# Side-chain substitutions in a minibinder for Shewanella FliT

A binder for this site had to cover a long, chemically mixed surface, where leucine, valine and isoleucine side chains lie among charged and polar groups. Burying the former without leaving the latter short of partners was the central problem. The target was Shewanella FliT, the flagella biosynthesis chaperone for FliD, and the binder was an 87-residue helical protein. All structures and binding effects described here came from computation rather than measurement.

Target sequence: MVEVGVNEYINLLDDINSKALLVLDKINSVSAEDELSSSLVQELHELIEKRATLLQALVSDDDFTDREALEHQLILSQRLTVKSKKVLSHRLSLLHSNTAAKRQIKAYQAIESNR

Starting binder: LKKLIIKLIKLQKLLKKKMSIITKKKKKKKKDDDDDEAEEEVLEALVEAFEAQEVYLEVYLNGEDDDELKEKIEEKIEELEEELKKA

The predicted pose of the binder on its target:
């Protein structure tokens, strides 16, 4: 069992992965009429940078031999990638739909004003 | 192994540069005008960062025995280098 240092990185990665999934859920739940919060996106950015640092530290650790733990982190990374892509696609879809709706409302309001 | 680790370090470095540039662009856009797309552009770059971190782990774990993974990291490095040239 590999413990000192490796367990600390794994525990920190697990915490970061959980927080990133939660932030992605929050981003996905922002309504179509609301703008995506800069604080949510900044939080995700900070988590990604911490994750990058931890991953580099983990692969640079000569004492790290727990391949199974790394394979688990890869599975979690794949989940993060898939979820982040779904959330982005959802936000882009809402953005484009909301923009089109705003243009239709403006056109309708212009017509009503001319009656 | 060592050549692969060198490529992993390069990928990480390029990602860090990309995120720094995007952060600077976000700060400027926030002051100027239409921020409908600003946060989604940052989110898109963060999604690319998640993808790159996935490739990073995949190549570290399996890259010595998988020529497709070696090519995958090379392609990602080239993509990021091209993006940074235009920035």

Each mutant was built on the running best and compared with it. Substituted residues always belong to the binder, and the partners they touch belong to the target.

## The central groove and its ends

The first mutant combined Val47 to Phe and Gln53 to Phe in binder helix 2. Val47 had rested against target Ser84, Lys85 and Leu88, while Gln53 had hydrogen-bonded to Arg51 and the Ile48 backbone. Predicted affinity worsened, and the starting design was retained. Phe47 lost Lys85, and Phe53 touched only Ala52. A phenyl ring cannot replace an amide's hydrogen bonds, which may explain the decline.

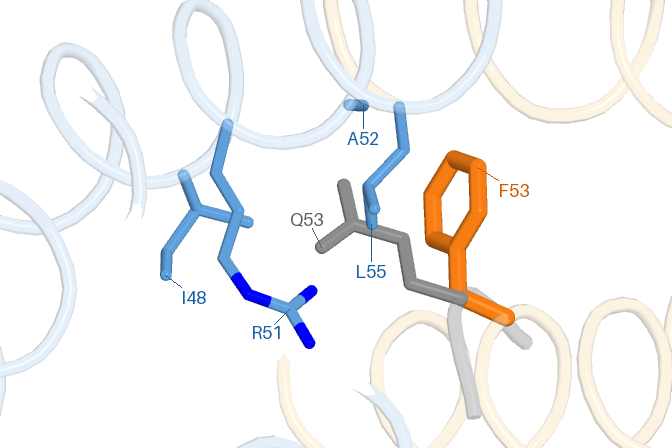
Gln53 to Phe near target Ile48, Arg51, Ala52 and Leu55, with the old side chain gray, the new one orange and target residues blue. These views use one predicted model apiece and draw its polar contacts as dashes; a bond that most other predictions lack is treated as absent in the text.

Next came Lys26 to Gln in helix 1 and Glu39 to Thr in helix 2. Lys26 had grazed target Ser38, and Glu39 had lain against Leu36 and Ser38. Our calculations indicated that the pair was roughly neutral toward complex formation, and it was not kept. Gln26 found no lasting partner, while Thr39 met Ser37 and Val41, apparently trading one modest set of contacts for another.

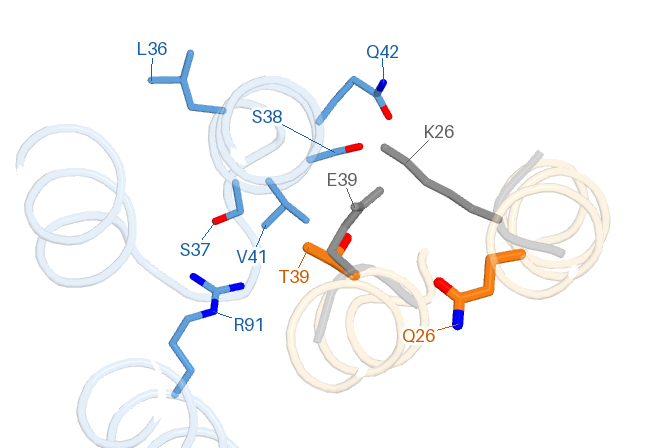
Glu39 to Thr and Lys26 to Gln near target Leu36, Ser37, Ser38 and Val41.

Leu4 to Met and Ile9 to Phe, at helix 1 positions without stable contacts, accompanied Tyr60 to Lys, late in helix 2. Tyr60 had touched target Val59 and Leu70. With these substitutions, predicted binding improved, and the mutant became the running best. Met4 stayed uninvolved, and Phe9 reached Gln56. Lys60 kept the tyrosine's contacts, added Leu58 and hydrogen-bonded to the backbone of Val59, Asp61 and Phe64. Lysine plausibly suited this helix end because its stem can cover nonpolar groups while its amine reaches exposed carbonyls, though its contribution was not isolated.

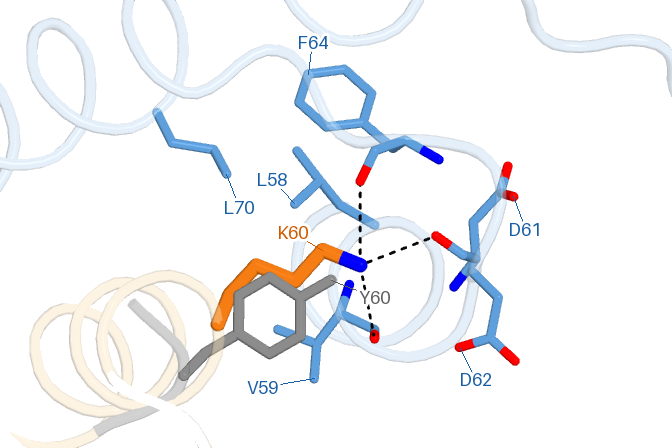
Tyr60 to Lys near target Leu58, Val59, Asp61, Phe64 and Leu70.

The binder was then altered by Glu40 to Ile and Leu61 to Ile, at opposite ends of helix 2. Glu40 had touched target Leu92 and formed a salt bridge with Arg91, and Leu61 had met Arg67, Leu70, Glu71 and Leu74. The modelled grip tightened, and both were carried forward. Ile40 lay against Leu88, Arg91 and Leu92, while Ile61 kept most of the leucine's contacts, including the backbone hydrogen bond to Arg67. Covering the leucine-rich patch may have been worth more than an exposed salt bridge.

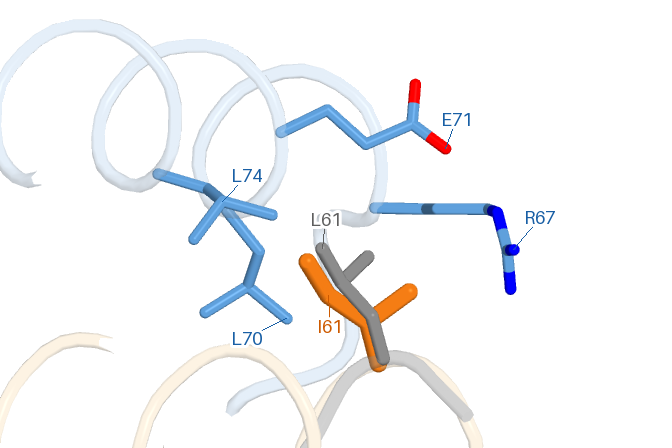
Leu61 to Ile near target Arg67, Leu70, Glu71 and Leu74.

The next mutant carried Lys16 to Leu, Met19 to Ile, Ala49 to Ile and Gln53 to Asn. In helix 1, Lys16 had brushed target Glu49 and Met19 had touched His45. Ala49 had met Ile48, and Gln53 had sat beside Arg51. Predicted affinity improved, making this the running best. Leu16 settled against Glu49, Ile19 retained His45, and Ile49 only skimmed Ile48. Asn53 kept the Arg51 hydrogen bond and the Leu55 contact. A closer fit of helix 1 may have helped, but no single substitution could be credited.

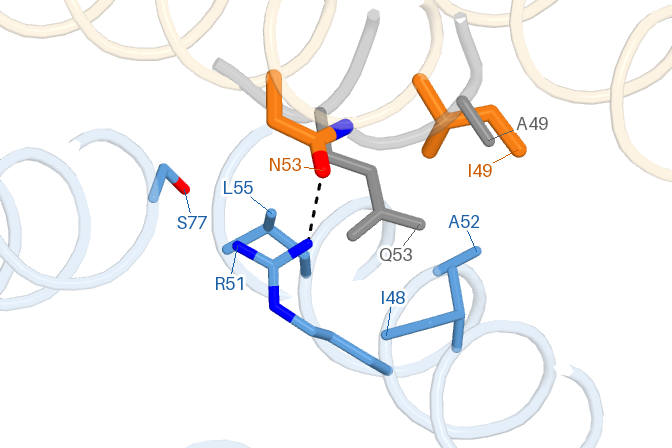
Gln53 to Asn and Ala49 to Ile near target Ile48, Arg51, Ala52 and Leu55.

## Helix 1 and the acidic rim

Lys26 to Met was paired with Lys27 to Leu. In the running best, Lys26 hydrogen-bonded to target Ser38, and Lys27 had no regular partner. Our calculations indicated that the pair disfavored complex formation, so it was dropped. Met26 touched Ser38 and Val41, and Leu27 reached Gln42. These contacts apparently did not repay the lost hydrogen bond and the removal of positive charge near the target's acidic rim around Glu35.

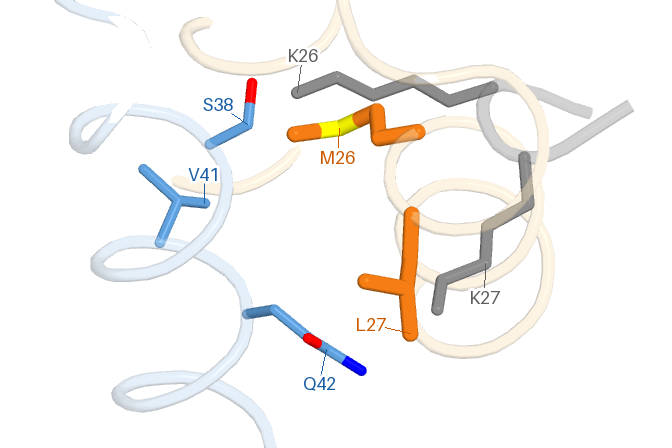
Lys26 to Met and Lys27 to Leu near target Ser38, Val41 and Gln42.

Ile19 to Met, Thr23 to Val and Lys27 to Leu lay along one side of helix 1. Ile19 had rested on target His45, Thr23 had grazed it, and Lys27 had been free. With these substitutions, predicted binding weakened sharply, and none was kept. The binder shifted its pose, leaving all three new residues without stable contacts. Helix 1 may have helped to fix the binder's orientation.

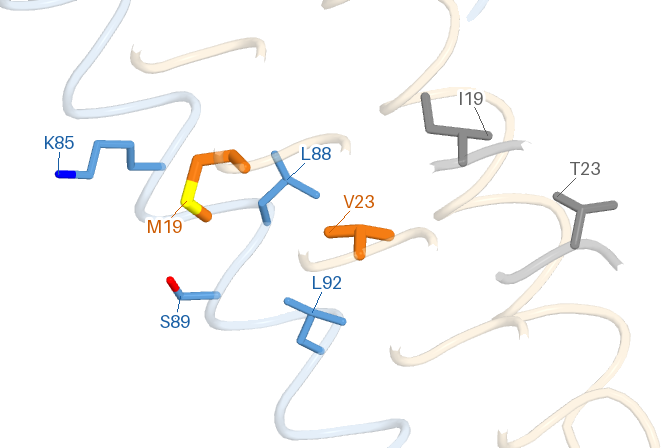
Ile19 to Met and Thr23 to Val near target Lys85, Leu88, Ser89 and Leu92, with the old binder laid onto the new pose.

The binder was next altered by Phe9 to Val, Ile19 to Leu, Glu39 to Tyr and Glu51 to Met. Phe9 had covered target Gln56 and Val59, and Ile19 had met His45. Glu39 by now hydrogen-bonded to Ser37 and the Ser38 backbone and paired with Arg91, while Glu51 paired with Lys85. The modelled grip loosened greatly, and the mutant was discarded. Val9 lost Val59, although Leu19 kept His45. Tyr39 and Met51 still touched the target but could form no salt bridges, a likely cost.

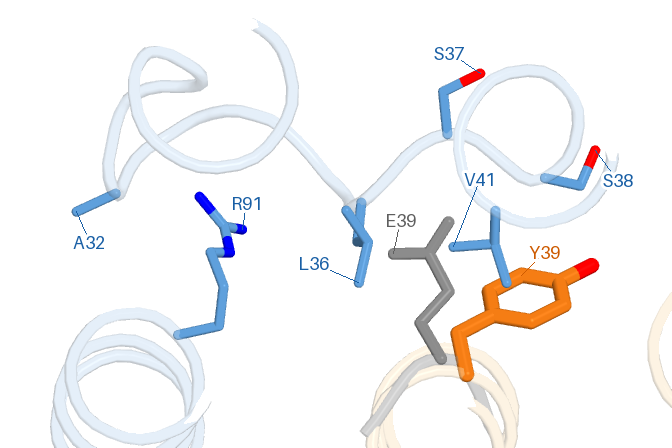
Glu39 to Tyr near target Leu36, Ser37, Ser38, Val41 and Arg91.

Lys31 to Tyr, in the loop after helix 1, was combined with Glu37 to His. Lys31 had formed a salt bridge with target Glu35, and Glu37 had skimmed Leu95. Predicted affinity worsened markedly, and the running best stood. His37 settled on Leu95, but Tyr31 found no partner, suggesting that the charge pair at the rim mattered.

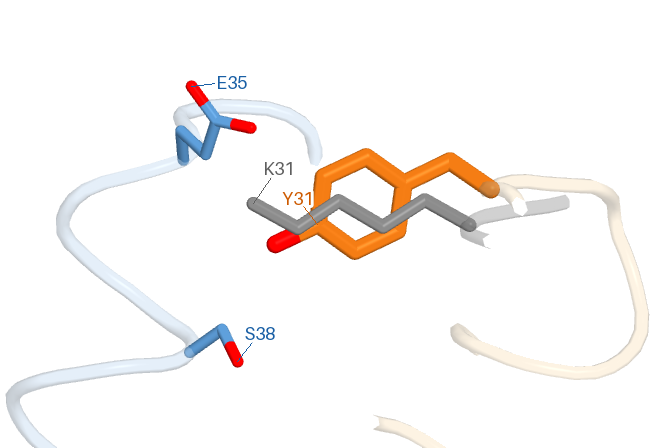
Lys31 to Tyr near target Glu35 and Ser38.

Another mutant combined Lys26 to Met, Asn53 to Gln and Asp67 to Lys. Lys26 had bonded to target Ser38, Asn53 had engaged Arg51 and Leu55, and Asp67, in helix 3, had touched nothing consistently. Our calculations indicated that the set disfavored complex formation, and it was rejected. Gln53 preserved the asparagine's contacts, and Lys67 remained unengaged. Met26 again replaced a hydrogen bond with nonpolar contact, making it the likeliest cause.

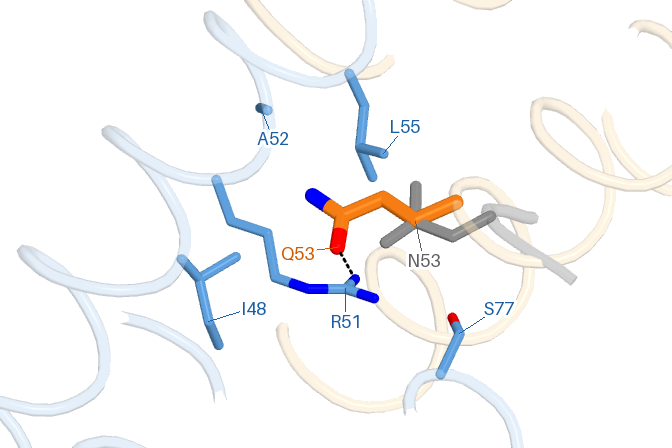
Asn53 to Gln near target Ile48, Arg51, Ala52 and Leu55.

Leu1 to Met, Gln12 to Met and Glu58 to Gln followed. The N-terminal Leu1 had touched target Ser60, Gln12 had met Ala52, and Glu58 had lacked a partner. With these substitutions, predicted binding weakened greatly, and none was retained. Met1 lost Ser60, Met12 kept Ala52, and Gln58 gained Leu74. Such small contact changes did not explain so large a decline.

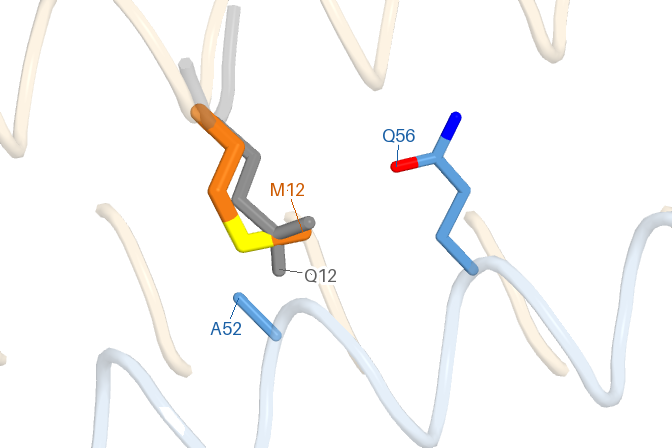
Gln12 to Met near target Ala52 and Gln56.

## The two ends of helix 2

The binder was altered by Leu1 to Ile, Glu39 to Lys, Leu57 to Asn and Lys60 to Phe. Leu1 had met target Ser60, and Leu57 had nestled among Leu55, Gln73 and Leu74. Glu39 had held Ser37, Ser38 and Arg91, and Lys60 the backbone around Asp61. The modelled grip loosened severely, and the mutant was set aside. Ile1 disengaged, and Asn57 bonded to Ser77 but lost Leu55 and Gln73. Lys39 bonded to the Leu36 backbone without pairing with Arg91, while Phe60 kept only nonpolar contacts. Disruption at both ends of the helix probably contributed.

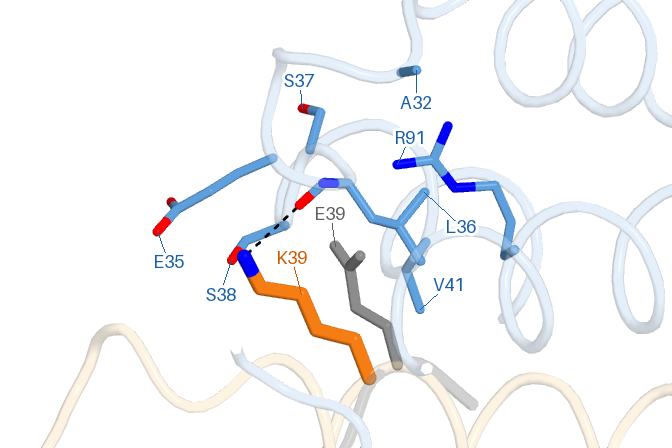
Glu39 to Lys near target Leu36, Ser37, Ser38, Val41 and Arg91.

Glu39 to Lys was also combined with Ile40 to Leu, Leu57 to Phe and Lys60 to Ile. Ile40 had covered target Arg91, Leu92 and Leu95, and the other residues had the partners just described. Predicted affinity worsened steeply, leaving the running best unchanged. Phe57 added Leu70, but Leu40 lost Leu92 and Ile60 touched only Leu70. The missing Arg91 salt bridge and backbone bonds at position 60 were again plausible causes.

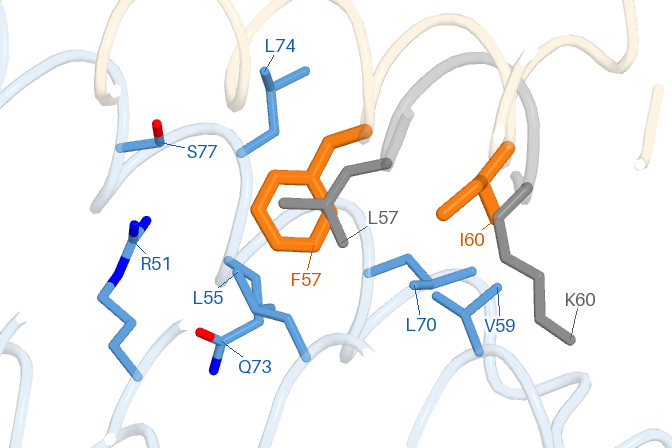
Leu57 to Phe and Lys60 to Ile near target Leu55, Val59, Leu70, Gln73 and Leu74.

The next substitutions were Ile19 to Arg, Glu39 to Gln, Glu54 to Arg and Ile61 to Leu. Ile19 had met target His45, Glu39 had paired with Arg91, Glu54 had hydrogen-bonded to Thr81, and Ile61 had spanned Arg67 to Leu74. Our calculations indicated that the set strongly disfavored complex formation, and it was dropped. Arg19 only grazed His45, Arg54 lost Thr81, and Leu61 lost Leu74. Gln39 hydrogen-bonded to Ser37 and Arg91 but lacked the charge. Several small losses may have accumulated.

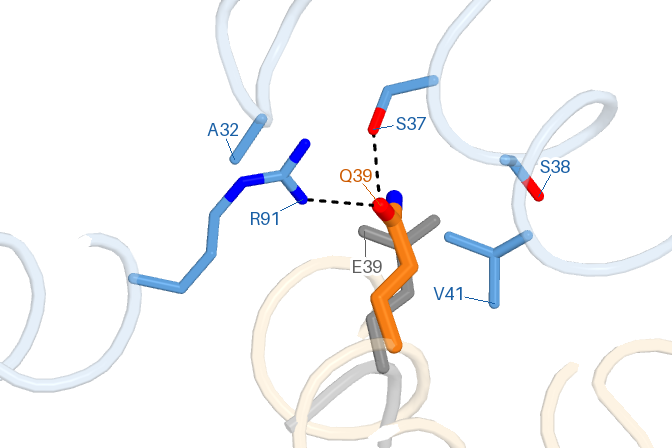
Glu39 to Gln near target Ser37, Ser38, Val41 and Arg91.

## The face around target His45

Leu16 to Gly, Val42 to Ala and Glu44 to Lys replaced residues touching target Glu49, Val41 and Leu88, respectively. With these substitutions, predicted binding weakened substantially, and they were not kept. Gly16 made only a backbone hydrogen bond to His45, Ala42 scarcely reached Val41, and Lys44 retained Leu88. The smaller residues probably left gaps, and glycine may also have destabilized helix 1.

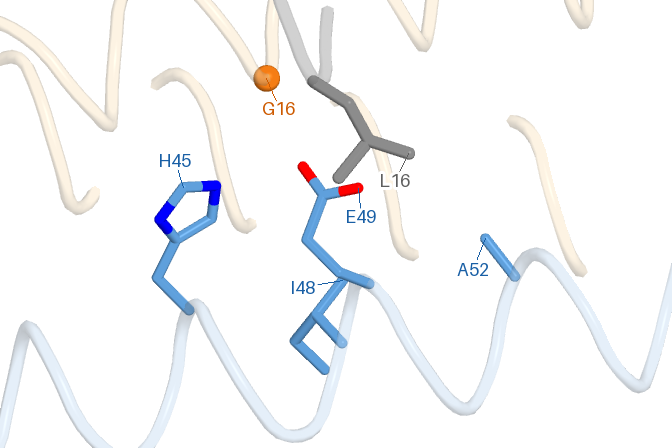
Leu16 to Gly near target His45, Ile48, Glu49 and Ala52.

The binder was altered by Leu16 to Ile, Ile19 to Tyr and Leu46 to Ala. The old residues had touched target Glu49, His45, and the Leu44 and Ile48 pair, respectively. The modelled grip loosened greatly, and the mutant was rejected. Ile16 engaged both His45 and Glu49, but Tyr19 and Ala46 made only glancing contacts. Alanine was probably too short to fill the nonpolar groove.

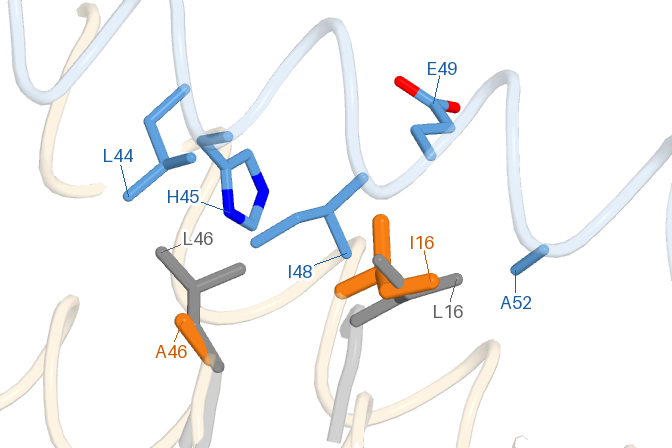
Leu16 to Ile and Leu46 to Ala near target Leu44, His45, Ile48 and Glu49.

## Peripheral contacts

Lys26 to Tyr, Glu37 to Arg, Ile40 to Arg and Glu51 to Phe were made together. Lys26 had bonded to target Ser38, Glu37 had brushed Leu95, Ile40 had covered Arg91, Leu92 and Leu95, and Glu51 had paired with Lys85. Predicted affinity worsened sharply, and the running best stood. Tyr26 bonded to the Leu36 backbone instead, Arg37 disengaged, Arg40 kept only Leu92, and Phe51 touched Thr81 and Lys85 without a salt bridge. The arginines may have been repelled by target Arg91.

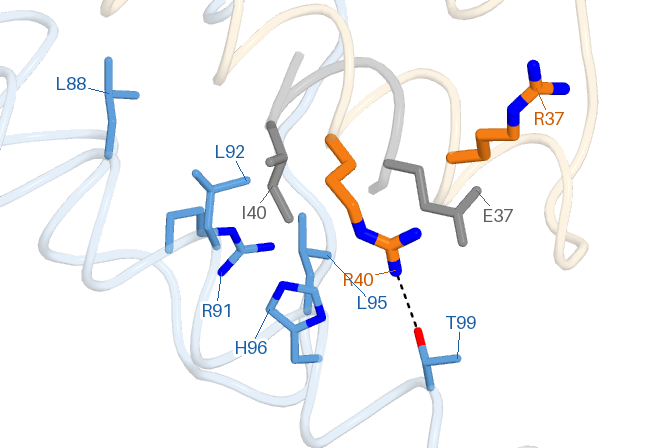
Ile40 to Arg and Glu37 to Arg near target Leu88, Arg91, Leu92 and Leu95.

Ile19 to Met and Lys27 to Leu recurred with Lys31 to Gly and the C-terminal Ala87 to Ile. Ile19 had met target His45 and Lys31 had paired with Glu35, while the others lacked stable contacts. Our calculations indicated that the set strongly disfavored complex formation, so it was discarded. Met19 kept His45, Leu27 grazed Ser38 and Gln42, and Gly31 and Ile87 had no partners. Loss of the Glu35 salt bridge was again a plausible contributor.

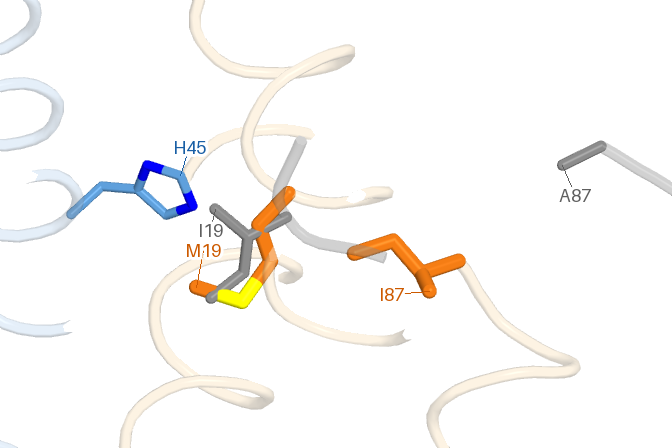
Ile19 to Met and Ala87 to Ile, shown with target His45.

Glu39 to Asp, Glu58 to Asn and Lys60 to Tyr were also combined. Glu39 had held target Ser37, Ser38 and Arg91, Glu58 had been free, and Lys60 had bonded to the backbone of Val59, Asp61 and Phe64. With these substitutions, predicted binding weakened greatly, and none was kept. Asp39 bonded to Ser38 but lost Ser37 and Arg91, Asn58 touched Leu74, and Tyr60 retained only the Asp61 bond among the lysine's polar contacts. Aspartate apparently lacked the reach of glutamate.

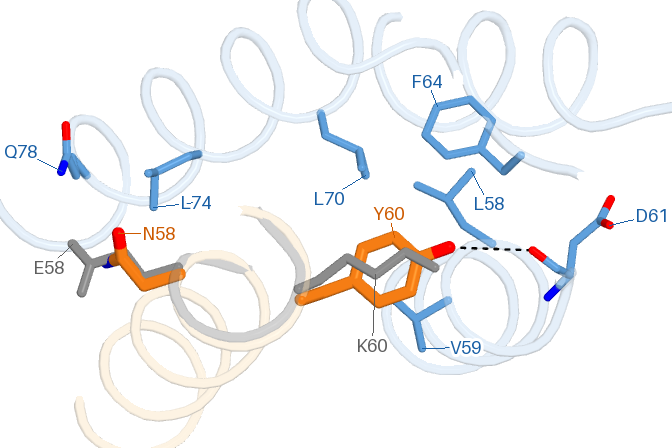
Lys60 to Tyr and Glu58 to Asn near target Val59, Asp61, Phe64, Leu70 and Leu74.

## The complete interface

The best design overall was the fifth mutant. It carried Leu4 to Met, Ile9 to Phe, Lys16 to Leu, Met19 to Ile, Glu40 to Ile, Ala49 to Ile, Gln53 to Asn, Tyr60 to Lys and Leu61 to Ile. It was predicted to bind far better than the starting design, with a confidently modelled interface.

Final binder: LKKMIIKLFKLQKLLLKKISIITKKKKKKKKDDDDDEAEIEVLEALVEIFEANEVYLEVKINGEDDDELKEKIEEKIEELEEELKKA

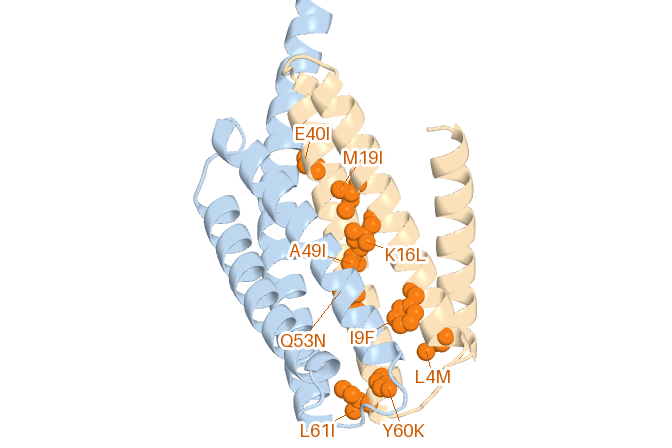
The final complex, with the target pale blue, the binder pale orange and side chains that differ from the start as orange spheres.

Because substitutions came in groups, the preferences at individual positions remain inferences. The predictions favored a helix 2 that filled the target's groove with nonpolar side chains, at binder Ile40, Val42, Leu43, Leu46, Val47, Phe50, Tyr56, Leu57 and Ile61. Helix 1 supported it through Phe9, Leu16 and Ile19, along the target face from His45 to Val59.

Around this core, the predictions favored specific polar partners. Binder Lys60 met the target backbone at Val59, Asp61 and Phe64, an amide at position 53 met Arg51, and Glu54 met Thr81. Binder Lys26 bonded to target Ser38, while Lys31, Glu39 and Glu51 paired with target Glu35, Arg91 and Lys85, respectively. The predictions argued against trading these polar groups for hydrophobic ones, shrinking the side chains at positions 16, 42 and 46, replacing Ile19, or bringing positive charge close to target Arg91.